Engineer: The target is a DUF4325 domain-containing protein from Paenibacillaceae, possibly just one domain of it: MVVVVQDIVQGCHTNQDGDVVYNEIYQTIIDGQTVTVSFKGVSSVTSSFLNSAFIPLLDRSDLDHVKRNLKFVDSNKSINEMIIRRFKQEEDTIRA

The starting binder is a nanobody, numbered sequentially along its chain: QVQLVESGGGLVQAGGSLRLSCAASGFTFSSRNMHWYRQAPGKEREWVAAIESDGSRTHYADSVKGRFTISRDNAKNTVYLQMNSLKPEDTAVYYCNVRIPVSSSTIEHYWGQGTQVTVSS

Co-folded model of the target and the binder:
């Protein structure tokens, strides 16, 4: 499954933006299938977007399952660092 | 002030059962998904189960699926973990957890102090 975020949201800034992405992807991830999220046309994301788009997947599965099935393409260094940092924060909180 | 207090841990022989409780206060319990995690000696804390705020959906780690049941009583602000067919590898400290959005950009985690479960062979 491929989701181009700009086909379904205008930006990646708000909790509402993230909710749209989450609702598109969550069932496929929970079913154990891979979702590829494309950031084509997106220059940056916020913590608010990430917190509503991807973090709620952890309410329905473990971190390793999410990381195996959630892929990102057409990204940039800023977006990748935000995503990596946000998931690392969750992992560190769980381990602590 | 958010507070989570686990209870019900103990020593049990393999094949036995235990029921854990987590009493919650300091937040709107009925609006939050609740989680159980566990940490075995020498291992990282791992996710065990989750229950959605209204109790309508439950989710389990593969290692416990079919043996453990998470439930909640929103009138008592309590989440439970029924653990059946216990195995020595289930030996761990069990933690109750909630994630609470405190702003649009910040989610806080809250943990209890944990309850020890020991399964002897």

Where does it sit?

Analyst: On a mostly helical surface that includes the target's N51, D59, R60, E90 and I94. All three CDRs and some framework residues take part. Every structure and binding change here is a computer prediction, with nothing measured.

Engineer: The first step is S105D, in CDR3. Is it enhancing, neutral or detrimental?

Analyst: Neutral, as predicted, so the starting design remains the incumbent. Serine and aspartate both hydrogen-bond to the target's N51 through the backbone, which may explain why the side chain matters little here.

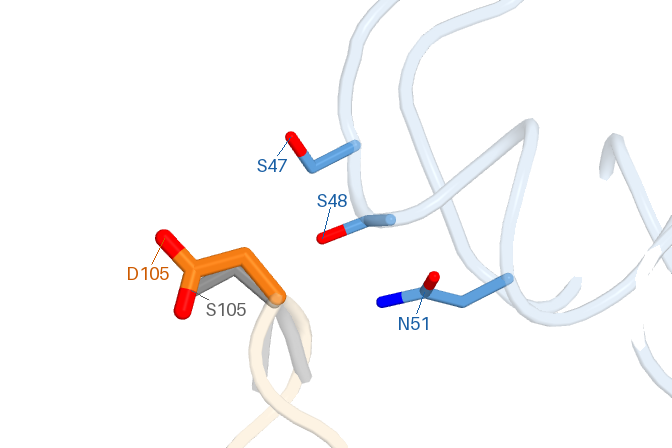
S105D beside target S47, S48 and N51, with the old side chain gray, the new one orange and target residues blue. Throughout, dashed lines are the polar contacts of just the one model drawn; the description keeps to bonds found in a majority of the models.

Engineer: How does binding shift with H59P/T106D, in CDR2 and CDR3?

Analyst: Predicted binding shifts upward, making this the incumbent. Histidine rests against the target's R60, whereas proline hardly reaches it, and either residue at 106 only grazes target N51. Elsewhere, the binder's N33 and H35 move their hydrogen bonds to the backbone of target D59, and its R57 gains one to the backbone of target I30. That resettling may be the benefit, but neither replacement can be credited alone.

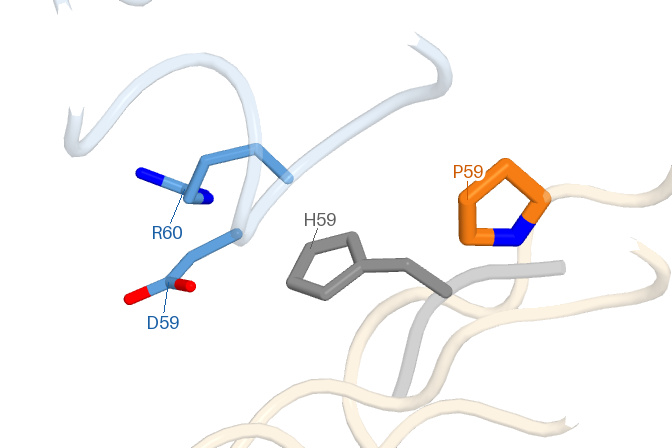
H59P beside target D59 and R60.

Engineer: Does R32N/S105E, in CDR1 and CDR3, hurt binding?

Analyst: Yes, it is predicted to. The incumbent's R32 forms a salt bridge with target D59, while neutral asparagine finds no stable partner. The binder's N33 and H35 also lose their bonds to that aspartate's backbone. E105 keeps the bond to target N51, so I suspect the lost charge pair more.

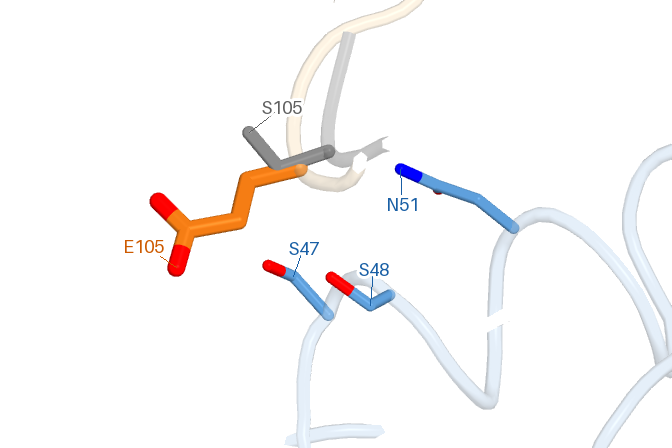
S105E beside target S47, S48 and N51.

Engineer: How would you classify R99L/I107V, both in CDR3?

Analyst: Strongly detrimental in the prediction, with no reliable pose. The binder's R99 bridges the target's acidic D59 and E90, lies against L58 and bonds to its backbone. Leucine can supply none of those polar links. Valine also shortens the binder's I107, which leans on target N51 and I55.

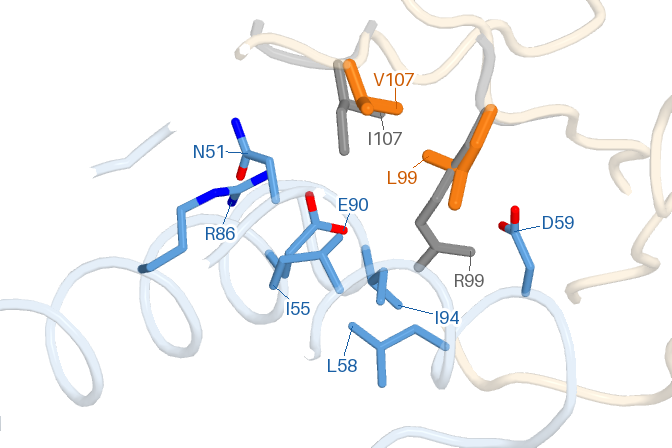
R99L/I107V overlaid on the incumbent's pose, with target N51, I55, L58, D59, R86, E90 and I94.

Engineer: Which way does R99L alone move things?

Analyst: Predicted binding drops sharply, again without a dependable pose. This replacement is therefore damaging on its own, probably because it puts a hydrocarbon where two target carboxylates favor a positive charge.

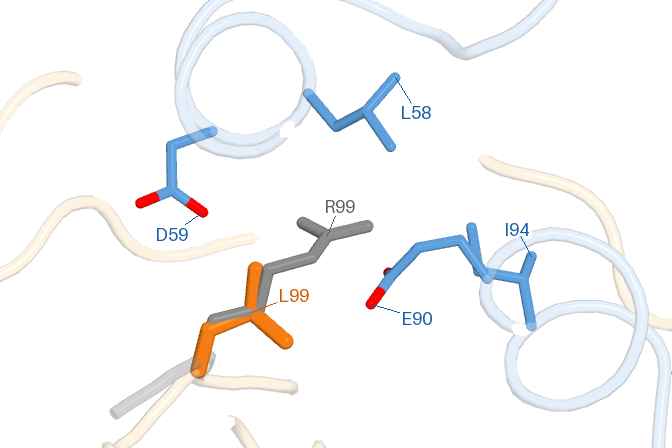
R99L overlaid on the incumbent's pose, with target L58, D59, E90 and I94.

Engineer: Does S104R/I107V, in CDR3, hurt?

Analyst: Yes, predicted binding suffers badly, and the binder cannot be placed with confidence. Its S104 makes backbone hydrogen bonds with target N15 and S48. Arginine may crowd that close approach, though the valine could share the blame.

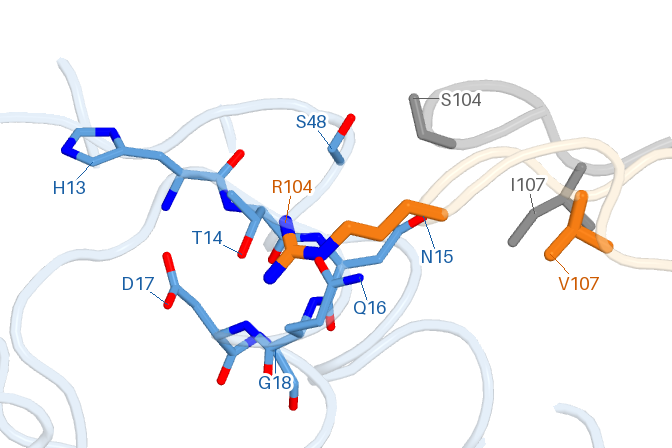
S104R/I107V overlaid on the incumbent's pose, with target H13 through G18 and S48.

Engineer: What is the verdict on E52F/R99F, in CDR2 and CDR3?

Analyst: Highly detrimental as modelled, with no credible pose. The binder's E52 pairs with target R60, and its R99 with target D59 and E90. Phenylalanine can replace none of those salt bridges, although the two losses cannot be weighed separately.

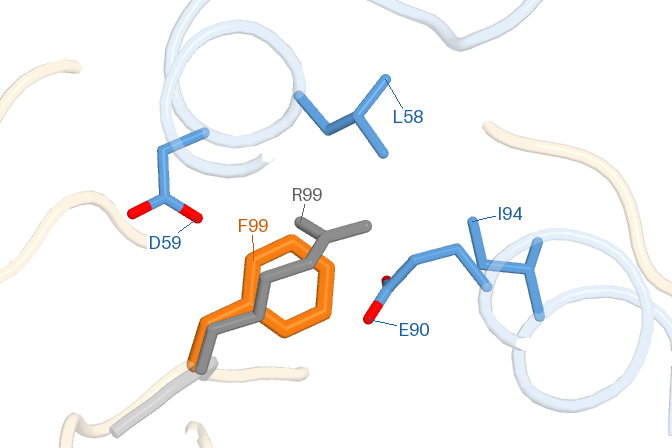
R99F overlaid on the incumbent's pose, with target L58, D59, E90 and I94.

Engineer: Does binding shift with P59E/S104T?

Analyst: It is predicted to fall steeply, and the pose becomes uncertain. Glutamate near the target's R60 sounds attractive, but it removes proline's backbone constraint. Threonine adds a branch where the binder meets target N15 and S48. Either could be responsible.

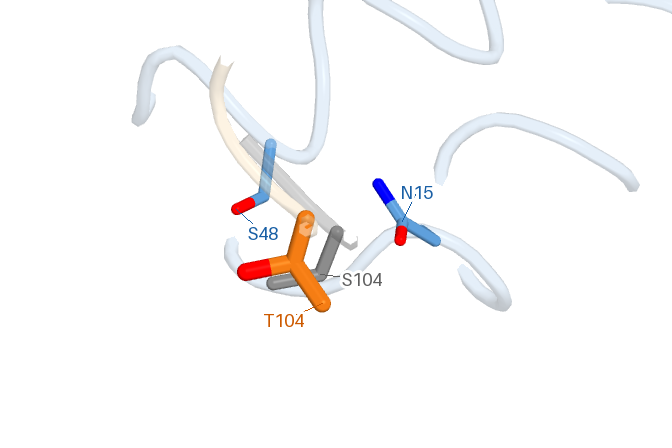
S104T beside target N15 and S48.

Engineer: Is N33H/S104Q, in CDR1 and CDR3, harmful?

Analyst: Yes, predicted binding weakens. Histidine still touches target D59 but loses asparagine's hydrogen bond to its backbone. Glutamine keeps the backbone bonds to target N15 and S48 and adds contact with N15. A longer side chain can thus fit at 104, and the missing bond at 33 is a plausible cause.

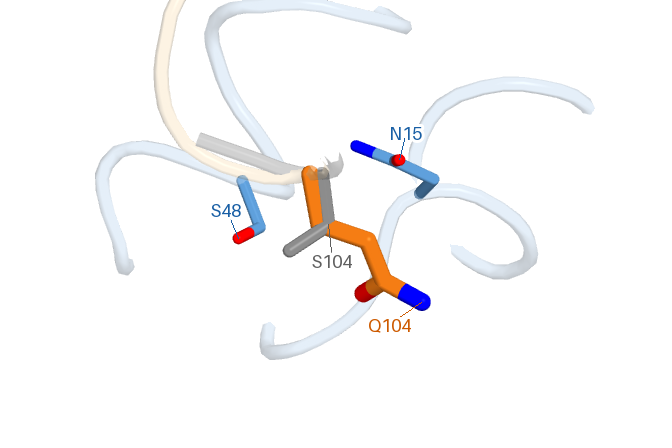
S104Q beside target N15 and S48.

Engineer: Where does R99Y/S104G fall?

Analyst: It is predicted to be severely detrimental, and the binder shifts position. Tyrosine lies against target L58 and D59 without arginine's salt bridges or backbone bond. Glycine only brushes target N15, losing serine's backbone bonds, and the framework's R45 loses its bond to target I94. Packing at 99 apparently cannot make up for these losses.

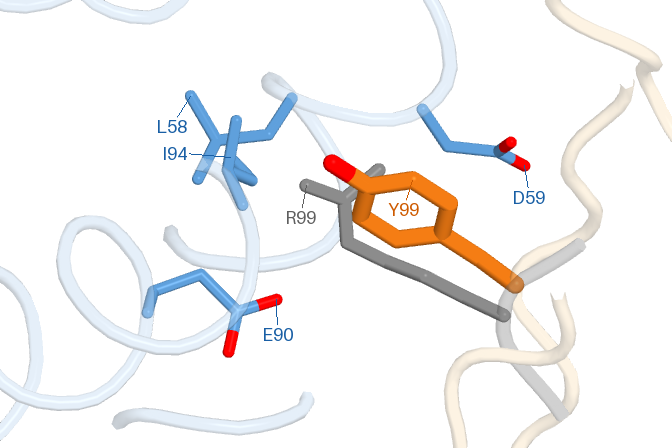
R99Y beside target L58, D59, E90 and I94.

Engineer: What shift comes with H109R, in CDR3?

Analyst: A large downward one in the prediction, leaving no trustworthy pose. Histidine hydrogen-bonds to target E90 and nestles against it and T93. Arginine could in principle pair with E90, so I infer that the compact ring's fit matters more than added charge.

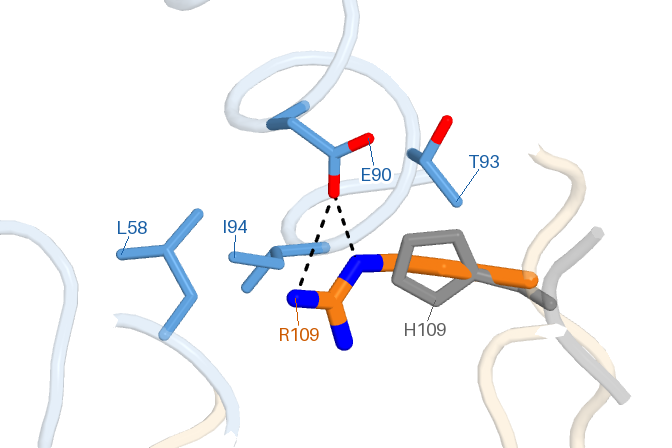
H109R overlaid on the incumbent's pose, with target L58, E90, T93 and I94.

Engineer: Does S105D/D106R hurt?

Analyst: No, it is predicted to help, and it becomes the incumbent. Position 105 keeps its backbone bond to target N51, and 106 still only skims that residue, so the contacts don't explain the gain. S105D alone is neutral in the starting design, which points tentatively to the arginine or the combination.

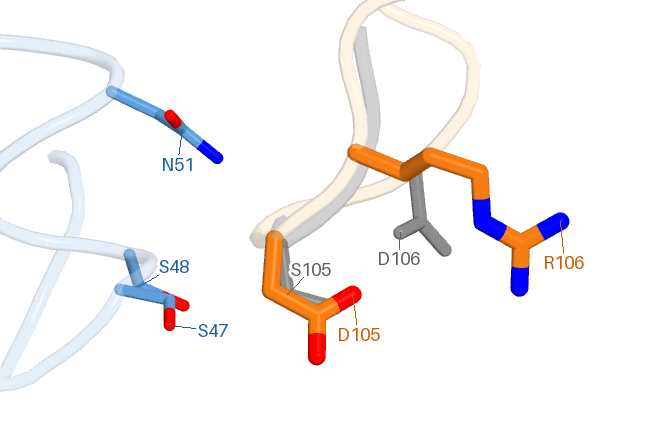
S105D/D106R beside target S47, S48 and N51.

Engineer: How does R32L/D105N rate?

Analyst: Very detrimental, by prediction. Leucine gives up the salt bridge to target D59, and the binder's N33, H35 and R57 lose bonds to the backbone of target D59 and I30. N105 keeps its bond to target N51 and adds contact with S48. The resemblance to the R32N step suggests that R32 steadies this region, though neither step isolates it.

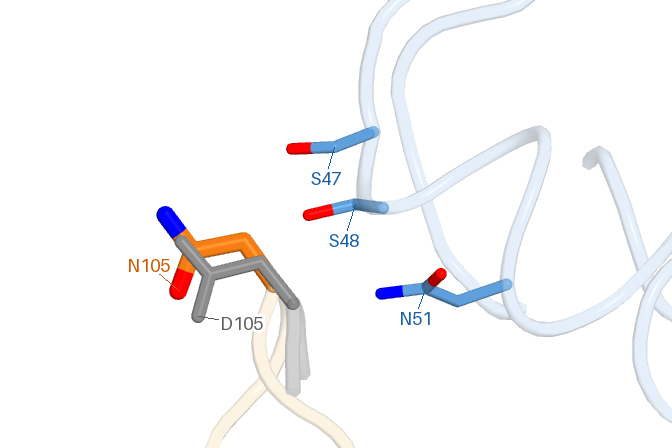
D105N beside target S47, S48 and N51.

Engineer: How does binding respond to I107S?

Analyst: Predicted binding rises, and this is the new incumbent. Isoleucine sits against target N51 and I55, while serine hydrogen-bonds to target R86 and E90. A small hydroxyl seems to suit those charged neighbors. The binder's R99 also moves from target L58 to I55, its S104 gains a backbone bond to target N51, and its D105 meets target S47.

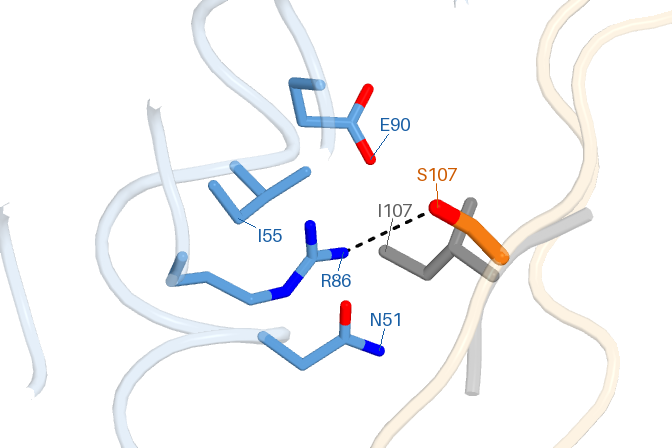
I107S beside target N51, I55, R86 and E90.

Engineer: Does R57T/P59H, in CDR2, do any harm?

Analyst: Yes, a great deal in the prediction, with no convincing pose. The binder's R57 lies against target I30 and hydrogen-bonds to the backbone of I30 and R60, a reach threonine lacks. Histidine meanwhile replaces a proline that has little target contact.

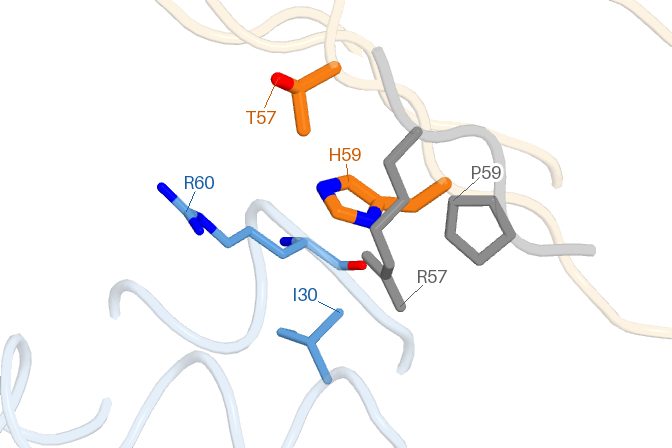
R57T/P59H beside target I30 and R60.

Engineer: How do you class R57T by itself?

Analyst: Strongly detrimental as computed, and the pose is again unreliable. Arginine's length and hydrogen-bond donors appear necessary for reaching the target's backbone, even with the proline retained.

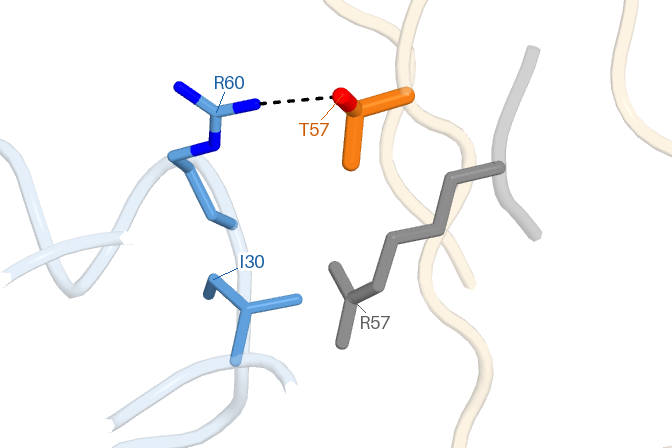
R57T beside target I30 and R60.

Engineer: And the shift with P59H by itself?

Analyst: Far downward in predicted binding, also with no secure pose. Proline scarcely meets target R60, and the starting design accommodates histidine here, so direct contacts don't explain it. The incumbent may depend on proline to shape CDR2.

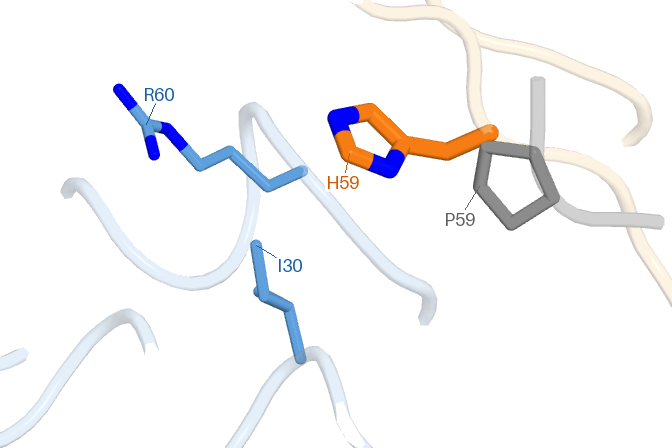
P59H beside target I30 and R60.

Engineer: Which design comes out best overall?

Analyst: The one carrying H59P/S105D/T106R/I107S. It has a confidently modelled interface and is predicted to bind far better than the start: QVQLVESGGGLVQAGGSLRLSCAASGFTFSSRNMHWYRQAPGKEREWVAAIESDGSRTPYADSVKGRFTISRDNAKNTVYLQMNSLKPEDTAVYYCNVRIPVSSDRSEHYWGQGTQVTVSS

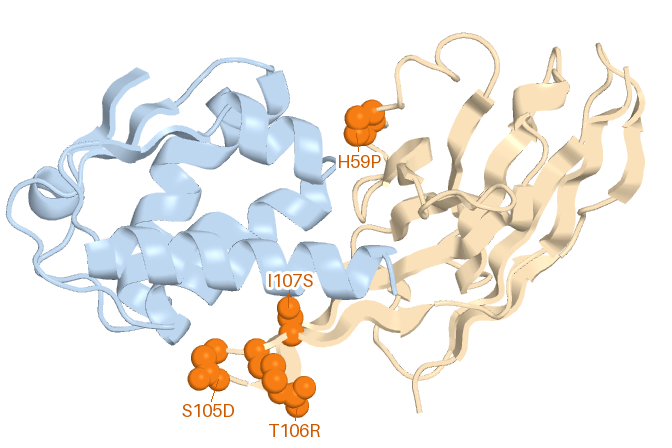
The whole final complex, with the target pale blue, the binder pale orange and side chains that differ from the start as orange spheres.

Engineer: What does this target want from a binder?

Analyst: The predictions favor matched charges and well-placed hydrogen bonds. Around target D59, that means the binder's R99, probably R32, and the backbone-bonding N33 and H35. Near target R60, they favor an acid at binder position 52, arginine's reach at 57 and proline at 59. Around target E90, they favor histidine at 109 and a small hydroxyl at 107, which also reaches target R86.

The binder's S104 holds target N15, S48 and N51, and serine remains the safest choice, although no replacement there is tested alone. Positions 105 and 106 do best as aspartate and arginine. The framework's Y37 and W111 cover target I94 and its E44 pairs with target R95, all left untested.

The predictions argue against trading salt bridges for hydrophobic bulk, shortening the binder's R57, putting arginine at 109, or removing the proline just because it makes so little contact.